Biochemist: Let's start with the surface the binder covers. The target is SigR, an ECF RNA polymerase sigma factor from Urbifossiella limnaea, a member of a family that guides RNA polymerase to promoters. The patch lies toward the chain's C-terminal end, on several helices and a short loop. The binder is a 65-residue minibinder. Here are the starting sequences.
Target: MAGHSPEPPLRDRLERHRPGLLRVARLSLFERARARLDPEDLVQQTFEEVLFRPERLAGMSDERLHAYLVAAVRNNTRDENRRESGEVPLDLCEESSQKLLDRLGGDLTTPSMRAMRAEQFARLADAIAVLPDAQRVAVVLRFIDGLRVADIAARMNKNANAVSQLLHRALTALRGMLEDPNA
Starting binder: MSERMQELINLLANILDGDDSNFDKAVELYREFKDDPEFKQVLYDIFFEEELEEIYEKFDKAVAQ

Predicted structure:
């Protein structure tokens, strides 16, 4: 006997995470992929996959559930980005996002902030989304994709000095946004 | 960041990428900024830990002589 009902508690829990997952999908899904499947559809597709096998989520805390859903959204984003070409997708993995939060410092690493990790990642994604375009691209390529400064410079058609200035300005701005409670 | 600090950052990125042609100039500039808190933050913002370790190994020794 399965011993459980796949009813509103799980569906309601998934919906609490939707805003954060939409932010992850918007940051990660390439412009060309959005013509086929917008971020909201991608998140909904992810929810339907999860609801198909709800026993995998049994007993998960909200924090663990969020991490699982972020990973699922990132995998589906990566798959959708690859459908048209061989381009490397922008991917906000949990580990890279946490490493970036750690470099930003401050209260982002307190125990209460870790217990609300889903909210932390959402705030990070929101802050990255409001950066000027060049700063956002540089941050993602450097800290999410792990490219060396020289490789970023080549990809962005800039020199190393320009990339370094973009990164410094971007992290300065992100620190200001994430340390300000009004952000 | 000042133009001189920007020049140093560019030289460091090139040296990490294997271009040592301006090493002596980089040492001179590094000596100027190595204790500057802004420079330390800029390095931390831009470079990974492995890259920082390489910078410190090459330049802290060079400046200490």
């Amino acid at each position: 006997m399965a011993g459980h009902s796949p009813e509103p508690p799980l569906r309601d829990r998934l919906e609490r995470h939707r805003p954060g997952l939409l932010r992850v999908a918007r940051l990660s899904l390439f412009e060309r992929a959005r013509a086929r499947l917008d971020p909201e559809d991608l998140v909904q597709q992810t929810f339907e996959e999860v609801l198909f096998r709800p026993e995998r989520l049994a007993g998960m805390s909200d924090e663990r559930l969020h991490a699982y859903l972020v990973a699922a959204v990132r995998n589906n984003t990566r798959d959708e980005n690859r459908r048209e070409s061989g381009e490397v997708p922008l991917d906000l993995c949990e580990e890279s996002s946490q490493k970036l939060l750690d470099r930003l410092g401050g209260d982002l690493t307190t125990p209460s902030m870790r217990a609300m990790r889903a909210e932390q990642f959402a705030r990070l994604a929101d802050a990255i989304a409001v950066l000027p375009d060049a700063q956002r691209v540089a941050v993602v390529l450097r800290f999410i994709d792990g490219l060396r400064v020289a490789d970023i410079a080549a990809r962005m058609n800039k020199n190393a000095n320009a990339v370094s200035q973009l990164l410094h300005r971007a992290l300065t701005a992100l620190r200001g946004m994430l340390e300000d409670p009004n952000a | 960041m000042s133009e001189r600090m920007q020049e140093l950052i560019n030289l460091l990125a090139n040296i990490l990428d294997g271009d040592d042609s301006n090493f002596d100039k980089a040492v001179e500039l590094y000596r100027e900024f190595k204790d500057d808190p802004e420079f330390k933050q800029v390095l931390y913002d831009i470079f990974f830990e492995e890259e920082l370790e390489e910078i410190y190994e090459k330049f802290d020794k060079a400046v200490a002589q």
What does that patch offer chemically?

Structural biologist: It is mixed. Target residues Val139, Phe143, Leu167, Leu171 and Leu174 are nonpolar, while Arg142, Arg148, His168 and Arg175 bring positive or polar character. Ser164 and Gln165 can hydrogen-bond, and Gly146, Leu147 and Arg148 form the loop. Everything we discuss, structures and outcomes alike, was computed by a prediction model, not measured at the bench. The starting design is our first baseline, and the model does not place it on the target with any certainty.

Biochemist: The first design is Asp17His, in the binder's helix 1. It swaps an acid for an aromatic ring that is mostly neutral. How does it fare?

Structural biologist: It is predicted to be neutral, so the baseline stays as it was. Neither Asp17 nor His17 has a reliable position against the target, so there are no contacts to explain the result.

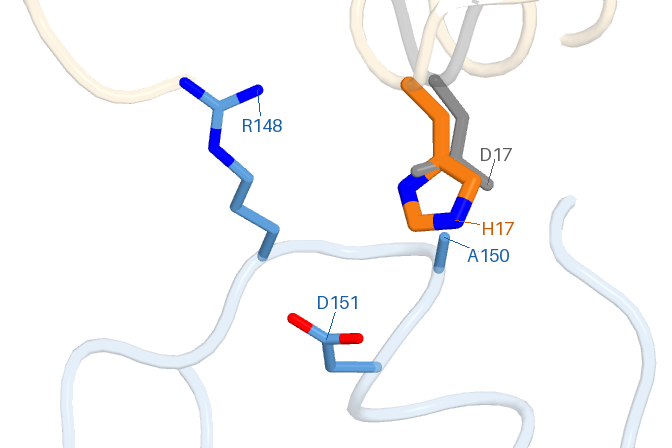
Close-up of Asp17His, with the old side chain in gray, the new one in orange, and target residues Arg148, Ala150 and Asp151 in blue. The close-ups each come from a single predicted structure, whose polar contacts are dashed; only those that persist from model to model count as bonds in the text.

Biochemist: Next is a double replacement, Val42Glu/Phe48Asp. Position 42 is in helix 3 and position 48 is in the loop after it. Both nonpolar side chains become acids.

Structural biologist: That design scores below the baseline, which is kept. Placement is uncertain before and after, so no contact can be blamed. Acids may suit these positions less well than nonpolar groups, but the pair cannot say which one matters.

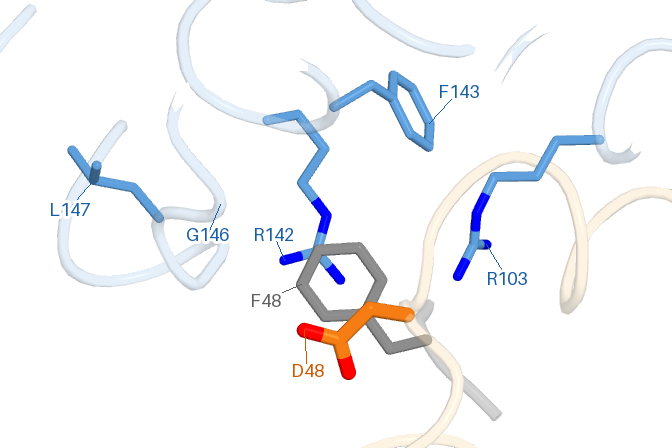
Close-up of Phe48Asp, with target residues Arg103, Arg142, Phe143, Gly146 and Leu147.

Biochemist: Now position 48 by itself: Phe48Glu, again an acid for an aromatic ring.

Structural biologist: It is predicted to be deleterious, and the baseline does not change. Here the loss belongs to one replacement. A negative charge may be a poor exchange for the ring, though with no dependable pose that remains a guess.

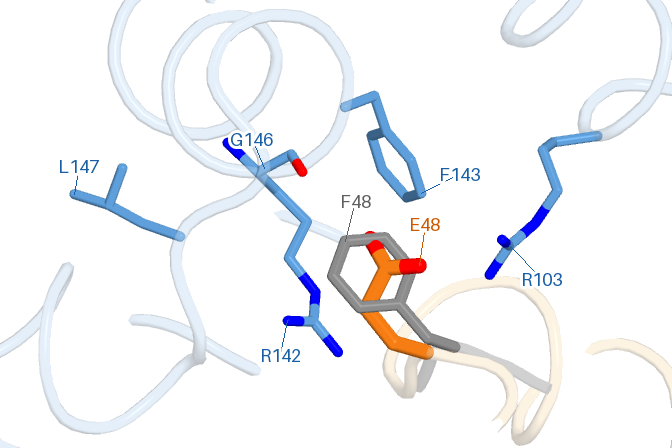
Close-up of Phe48Glu, with target residues Arg103, Arg142, Phe143, Gly146 and Leu147.

Biochemist: And Phe48His, which keeps an aromatic ring but makes it smaller and more polar?

Structural biologist: The model sees no real difference from the baseline, so Phe48 stays. His48 avoids the full negative charge of Glu48, which may be why it is tolerated. The contacts themselves remain unresolved.

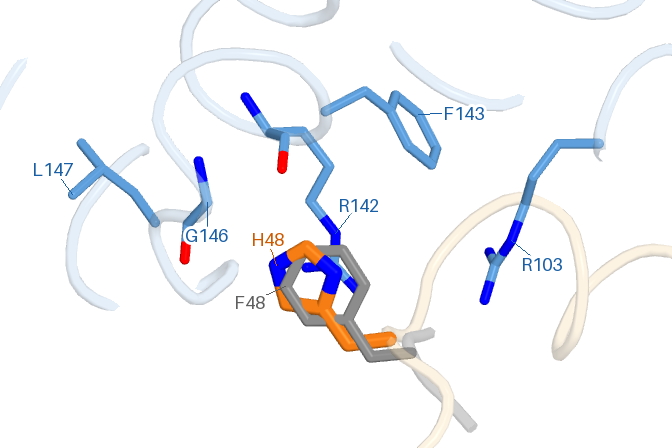
Close-up of Phe48His, with target residues Arg103, Arg142, Phe143, Gly146 and Leu147.

Biochemist: The next design is Asn10Ser/Glu51Asp. One replacement is in helix 1 and the other in helix 4. Both side chains get shorter but keep their general character.

Structural biologist: It is expected to reduce affinity, and the baseline is retained. Shorter side chains may reach less far, but no settled contacts exist to test that, and the two replacements cannot be separated.

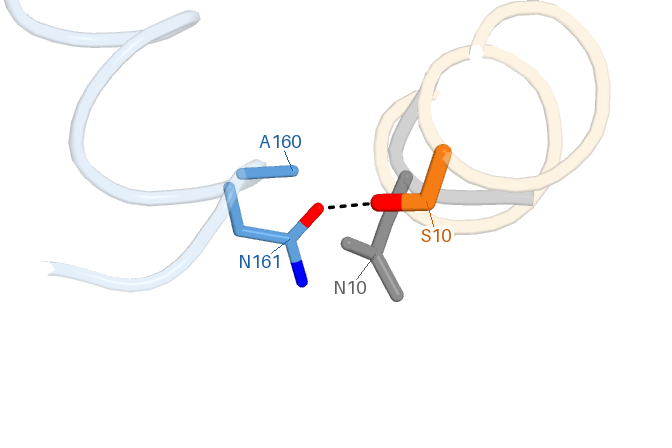
Close-up of Asn10Ser, with target residues Ala160 and Asn161.

Biochemist: Then comes Ala13Val/Tyr44His. Ala13 is in helix 1 and gains bulk. Tyr44 is in helix 3 and exchanges a phenol for an imidazole.

Structural biologist: This pair is expected to enhance affinity by a large margin, and it becomes the new baseline. The binder now has a definite place on the target. Val13 rests against target Val149 and Ala160, and the backbone of His44 hydrogen-bonds to target Arg103. Valine's extra nonpolar surface plausibly suits those two neighbors. The His44 side chain has no listed contact, and the pair does not show how the benefit divides.

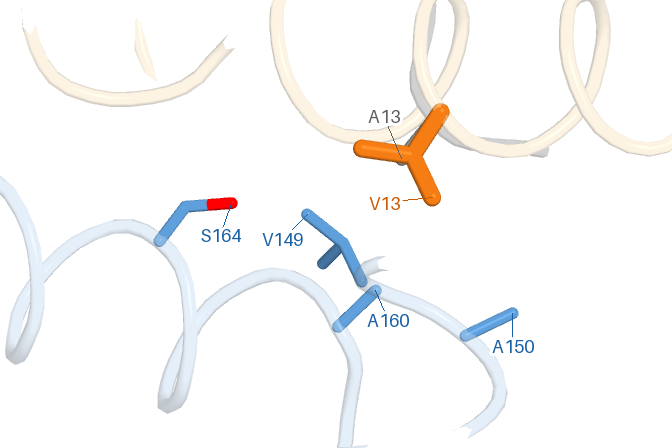
Close-up of Ala13Val, with target residues Val149, Ala150, Ala160 and Ser164.

Biochemist: On that baseline, consider Asn14Asp/Asp45Phe. Position 14 is in helix 1. Position 45 is in helix 3, where an acid becomes a large aromatic.

Structural biologist: It scores far below the baseline, so neither replacement is carried forward. In the baseline, Asp45 hydrogen-bonds to target His168, pairs its charge with Arg175, and lies against His168 and Leu171. Phe45 gives that up for nonpolar contact with Val139, Phe143, Leu167, Leu171 and Leu174. Asn14 had no lasting contact, and Asp14 only grazes Asn161. The whole binder also shifts. These contacts do not explain so large a drop, and the blame cannot be assigned.

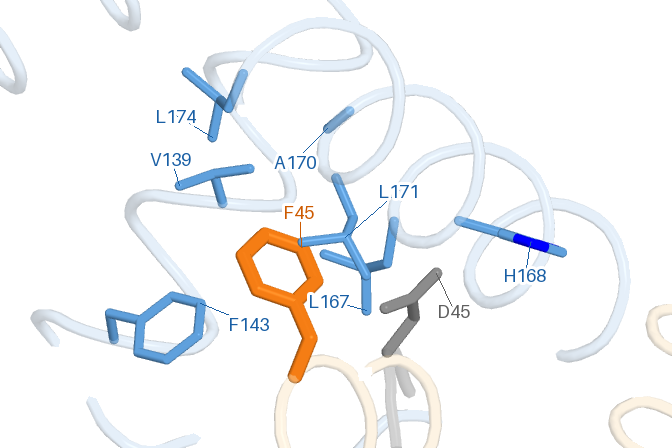
Close-up of Asp45Phe, with target residues Val139, Phe143, Leu167, His168, Ala170, Leu171 and Leu174.

Biochemist: The same replacement at 45 also appears with a different partner: Asp45Phe/Phe48Asn, with Asn14 left alone.

Structural biologist: This one scores above the baseline and replaces it. Phe45 again settles among Val139, Phe143, Leu167, Ala170, Leu171 and Leu174, and its backbone hydrogen-bonds to Arg142. Phe48 had lain against Arg142, Phe143 and Gly146. The Asn48 side chain instead hydrogen-bonds to the backbone of Gly146 and touches Arg148. The binder shifts here too, and Asp17 loses its salt bridge with Arg148. An aromatic among nonpolar residues and an amide beside a loop backbone are both sensible matches, but the gain belongs to the pair.

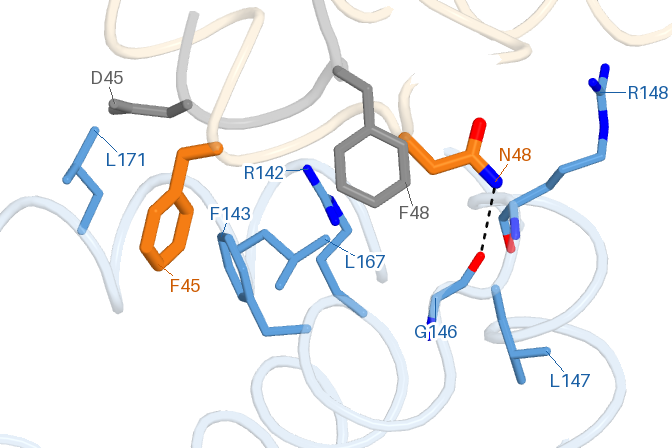
Close-up of Asp45Phe/Phe48Asn, with target residues Arg142, Phe143, Gly146, Leu147, Arg148, Leu167 and Leu171.

Biochemist: What about Glu7Gln/His44Tyr? It removes a charge in helix 1 and restores the original tyrosine in helix 3.

Structural biologist: It is predicted to be deleterious, and the baseline holds. His44's backbone hydrogen bond, now to Arg142, disappears, and Tyr44 makes only slight contact with Phe143. Position 7 has no lasting contact either way. Elsewhere, Gln6 comes away from Gln165 and Ile46 from His168, while Asn48 gains contact with Leu147. The lost contacts may contribute, but the two replacements remain tangled.

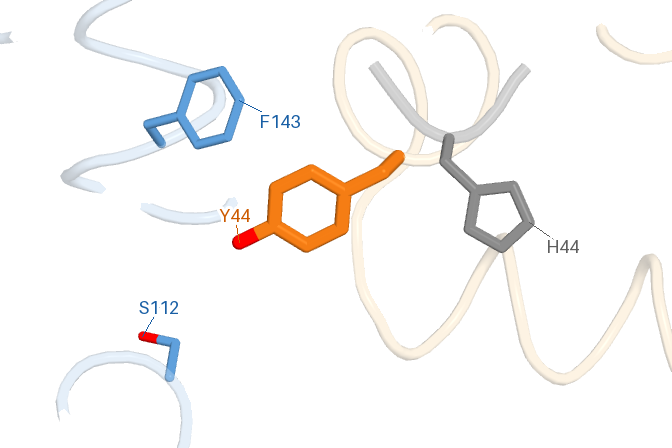
Close-up of His44Tyr, with target residues Ser112 and Phe143.

Biochemist: Next is Phe45Met/Phe47Tyr. Position 45 stays nonpolar but loses its ring, and position 47, in the loop, gains a hydroxyl.

Structural biologist: The prediction is strongly unfavorable, and the model no longer places the binder reliably. The baseline stays. There, Phe45 fills the nonpolar cluster, while Phe47 lies against Val149 and its backbone hydrogen-bonds to Arg142. Methionine lacks the aromatic ring and tyrosine adds polarity, so either could hurt. The design does not tell us which does.

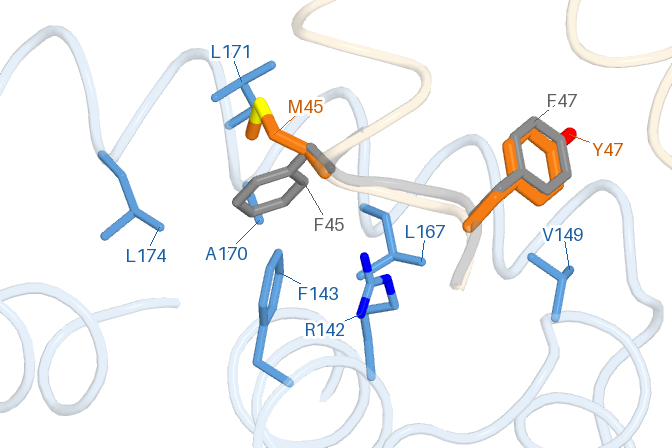
Close-up of Phe45Met/Phe47Tyr laid onto the earlier design's pose, with target residues Arg142, Phe143, Val149, Leu167, Ala170, Leu171 and Leu174.

Biochemist: Back in helix 1, Met5Ile trades one nonpolar side chain for a branched one.

Structural biologist: It is predicted to be beneficial, and Ile5 joins the baseline. The local contact hardly changes, since both side chains just brush target His168. Asn10 gains a hydrogen bond to Ser164, which may help, but the contacts give no clear link between that and position 5.

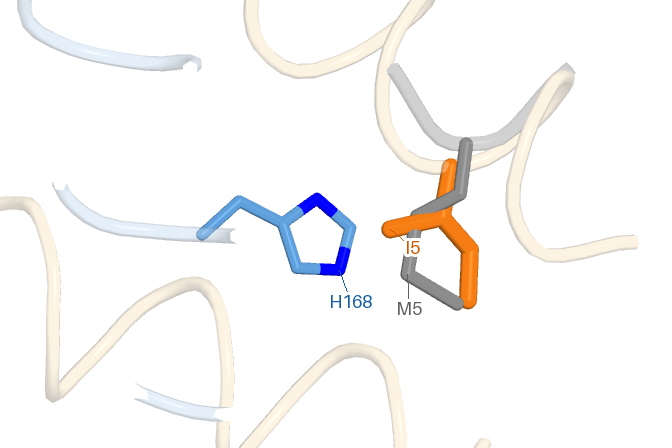
Close-up of Met5Ile, with target residue His168.

Biochemist: Now Ile5Glu/His44Tyr, which puts a charge at position 5 and tyrosine back at 44.

Structural biologist: It scores below the baseline, which is unchanged. Glu5 has no lasting contact, while Tyr44 keeps the backbone hydrogen bond to Arg142. The visible losses are in helix 1: Gln6 drops its hydrogen bonds to Ser164 and His168, and Asn10 drops its own to Ser164. A charge may suit position 5 less than a nonpolar group does, but Tyr44 came along with it.

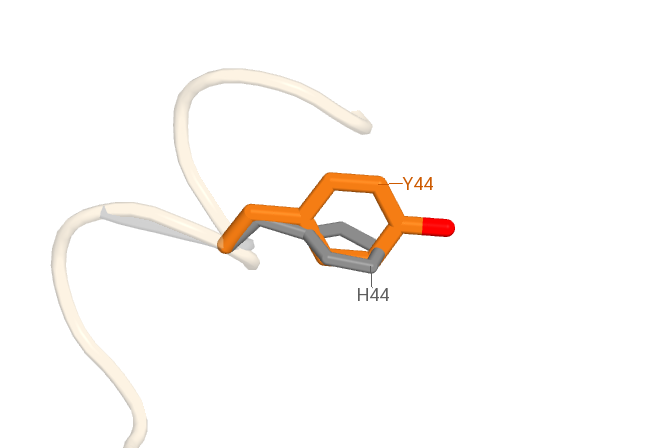
Close-up of His44Tyr, with no target residue close enough to be drawn.

Biochemist: Phe45Asp restores the original acid at position 45 and changes nothing else.

Structural biologist: This is expected to reduce affinity, so Phe45 remains in the baseline. Asp45 recovers the hydrogen bond to His168, the salt bridge with Arg175 and contact with Leu171. It gives up the broader nonpolar contacts and the backbone hydrogen bond to Arg142, and Gln6 loses its contacts with Ser164, Gln165 and His168. The likely reading is that, in this baseline, the polar contacts do not repay the loss of the buried ring.

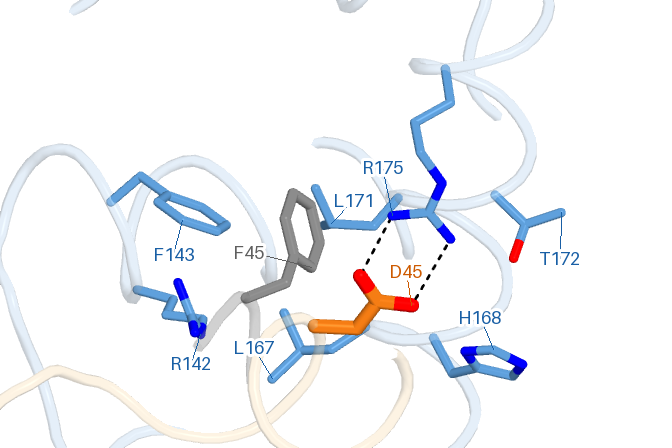
Close-up of Phe45Asp, with target residues Arg142, Phe143, Leu167, His168, Leu171, Thr172 and Arg175.

Biochemist: Val42Thr/Ile46Gln makes two helix 3 positions more polar.

Structural biologist: It scores far below the baseline, and reliable placement is lost. Nothing is carried forward. In the baseline, Val42 touches His168 and Leu171. Ile46 sits against Ser164 and Leu167, and its backbone hydrogen-bonds to Arg142. Added polarity probably fits this side of the helix poorly, though the pair hides each share.

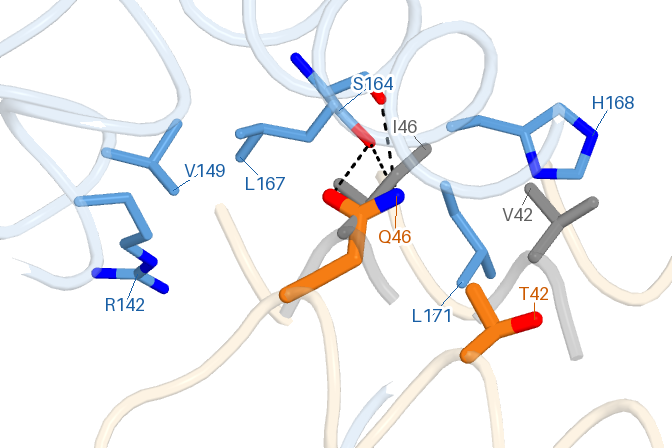
Close-up of Val42Thr/Ile46Gln, with target residues Arg142, Val149, Ser164, Leu167, His168 and Leu171.

Biochemist: Ile46Ala tests that position alone, keeping it nonpolar but much smaller.

Structural biologist: A large drop is predicted again, with no trustworthy pose, and Ile46 stays. Because this is a single replacement, the loss can be tied to position 46. Alanine is probably too small to replace isoleucine's contact with Ser164 and Leu167.

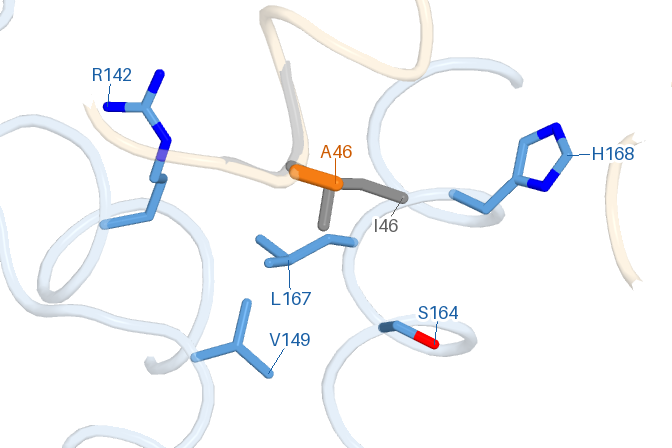
Close-up of Ile46Ala laid onto the earlier design's pose, with target residues Arg142, Val149, Ser164, Leu167 and His168.

Biochemist: Then Ile9Val/Glu51Arg, a slight trim in helix 1 and a reversal of charge in helix 4.

Structural biologist: It is predicted to be strongly deleterious, and the binder's placement becomes unreliable. The baseline stands. There, Ile9 only skims Ser164, whereas Glu51 lies against Arg148 and its side chain hydrogen-bonds to the backbone of Val149. Arginine would bring a second positive charge near Arg148, a plausible cause of trouble, though Ile9Val is not excluded.

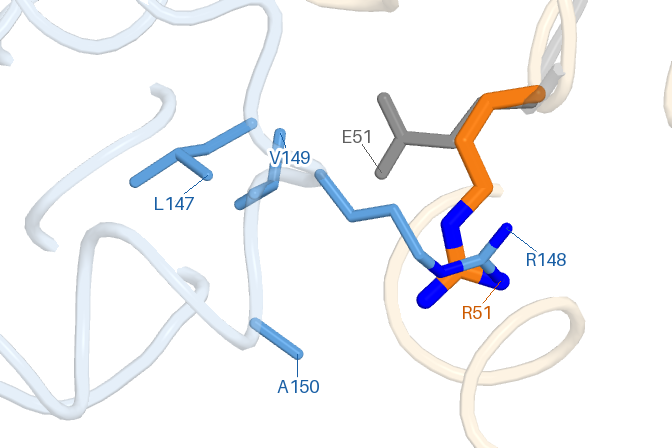
Close-up of Glu51Arg laid onto the earlier design's pose, with target residues Leu147, Arg148, Val149 and Ala150.

Biochemist: Which sequence is the overall best?

Structural biologist: It is the baseline that gained Ile5. Relative to the start, it carries Met5Ile, Ala13Val, Tyr44His, Asp45Phe and Phe48Asn. It scores far above the starting design, and its modelled interface is well defined.
Final binder: MSERIQELINLLVNILDGDDSNFDKAVELYREFKDDPEFKQVLHFIFNEEELEEIYEKFDKAVAQ

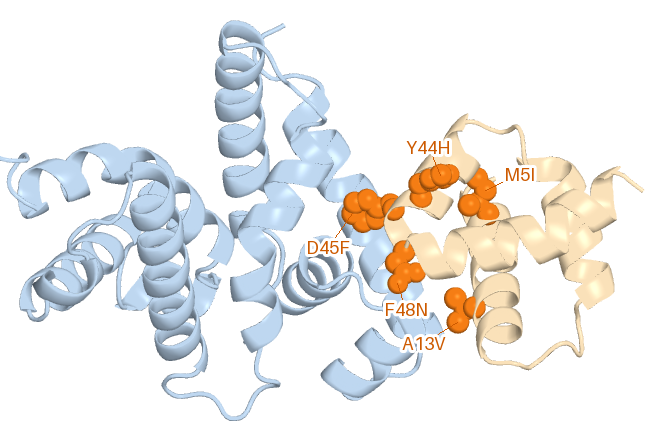
The whole final complex, with the target in pale blue, the binder in pale orange, and the side chains that differ from the start as orange spheres.

Biochemist: So what does this target want from a binder?

Structural biologist: The predictions favor a nonpolar helix 3 at the center. Position 45 wants a large aromatic among Val139, Phe143, Leu167, Leu171 and Leu174. Asp45 alone scores lower in the later baseline, and Met45 fails alongside Tyr47. Position 46 wants the bulk of isoleucine, since alanine alone is enough to lose the pose. Position 42 appears to prefer valine, though Glu42 and Thr42 were only seen with partners.

Biochemist: And around that center?

Structural biologist: Polar and acidic groups suit the edges. Gln6 and Asn10 hydrogen-bond to Ser164, and Gln6 also to His168. Asn48 suits the loop at Gly146, while Glu48 was unfavorable by itself in the starting design. Glu50 and Glu54 form salt bridges with Arg148, and Glu51 sits beside it, so adding positive charge there looks unwise. In helix 1, the predictions favor Ile5 over Met5, and Val13 is a reasonable choice against Ala160. His44 outscores Tyr44 in every comparison, but always with another replacement present, so that preference stays tentative.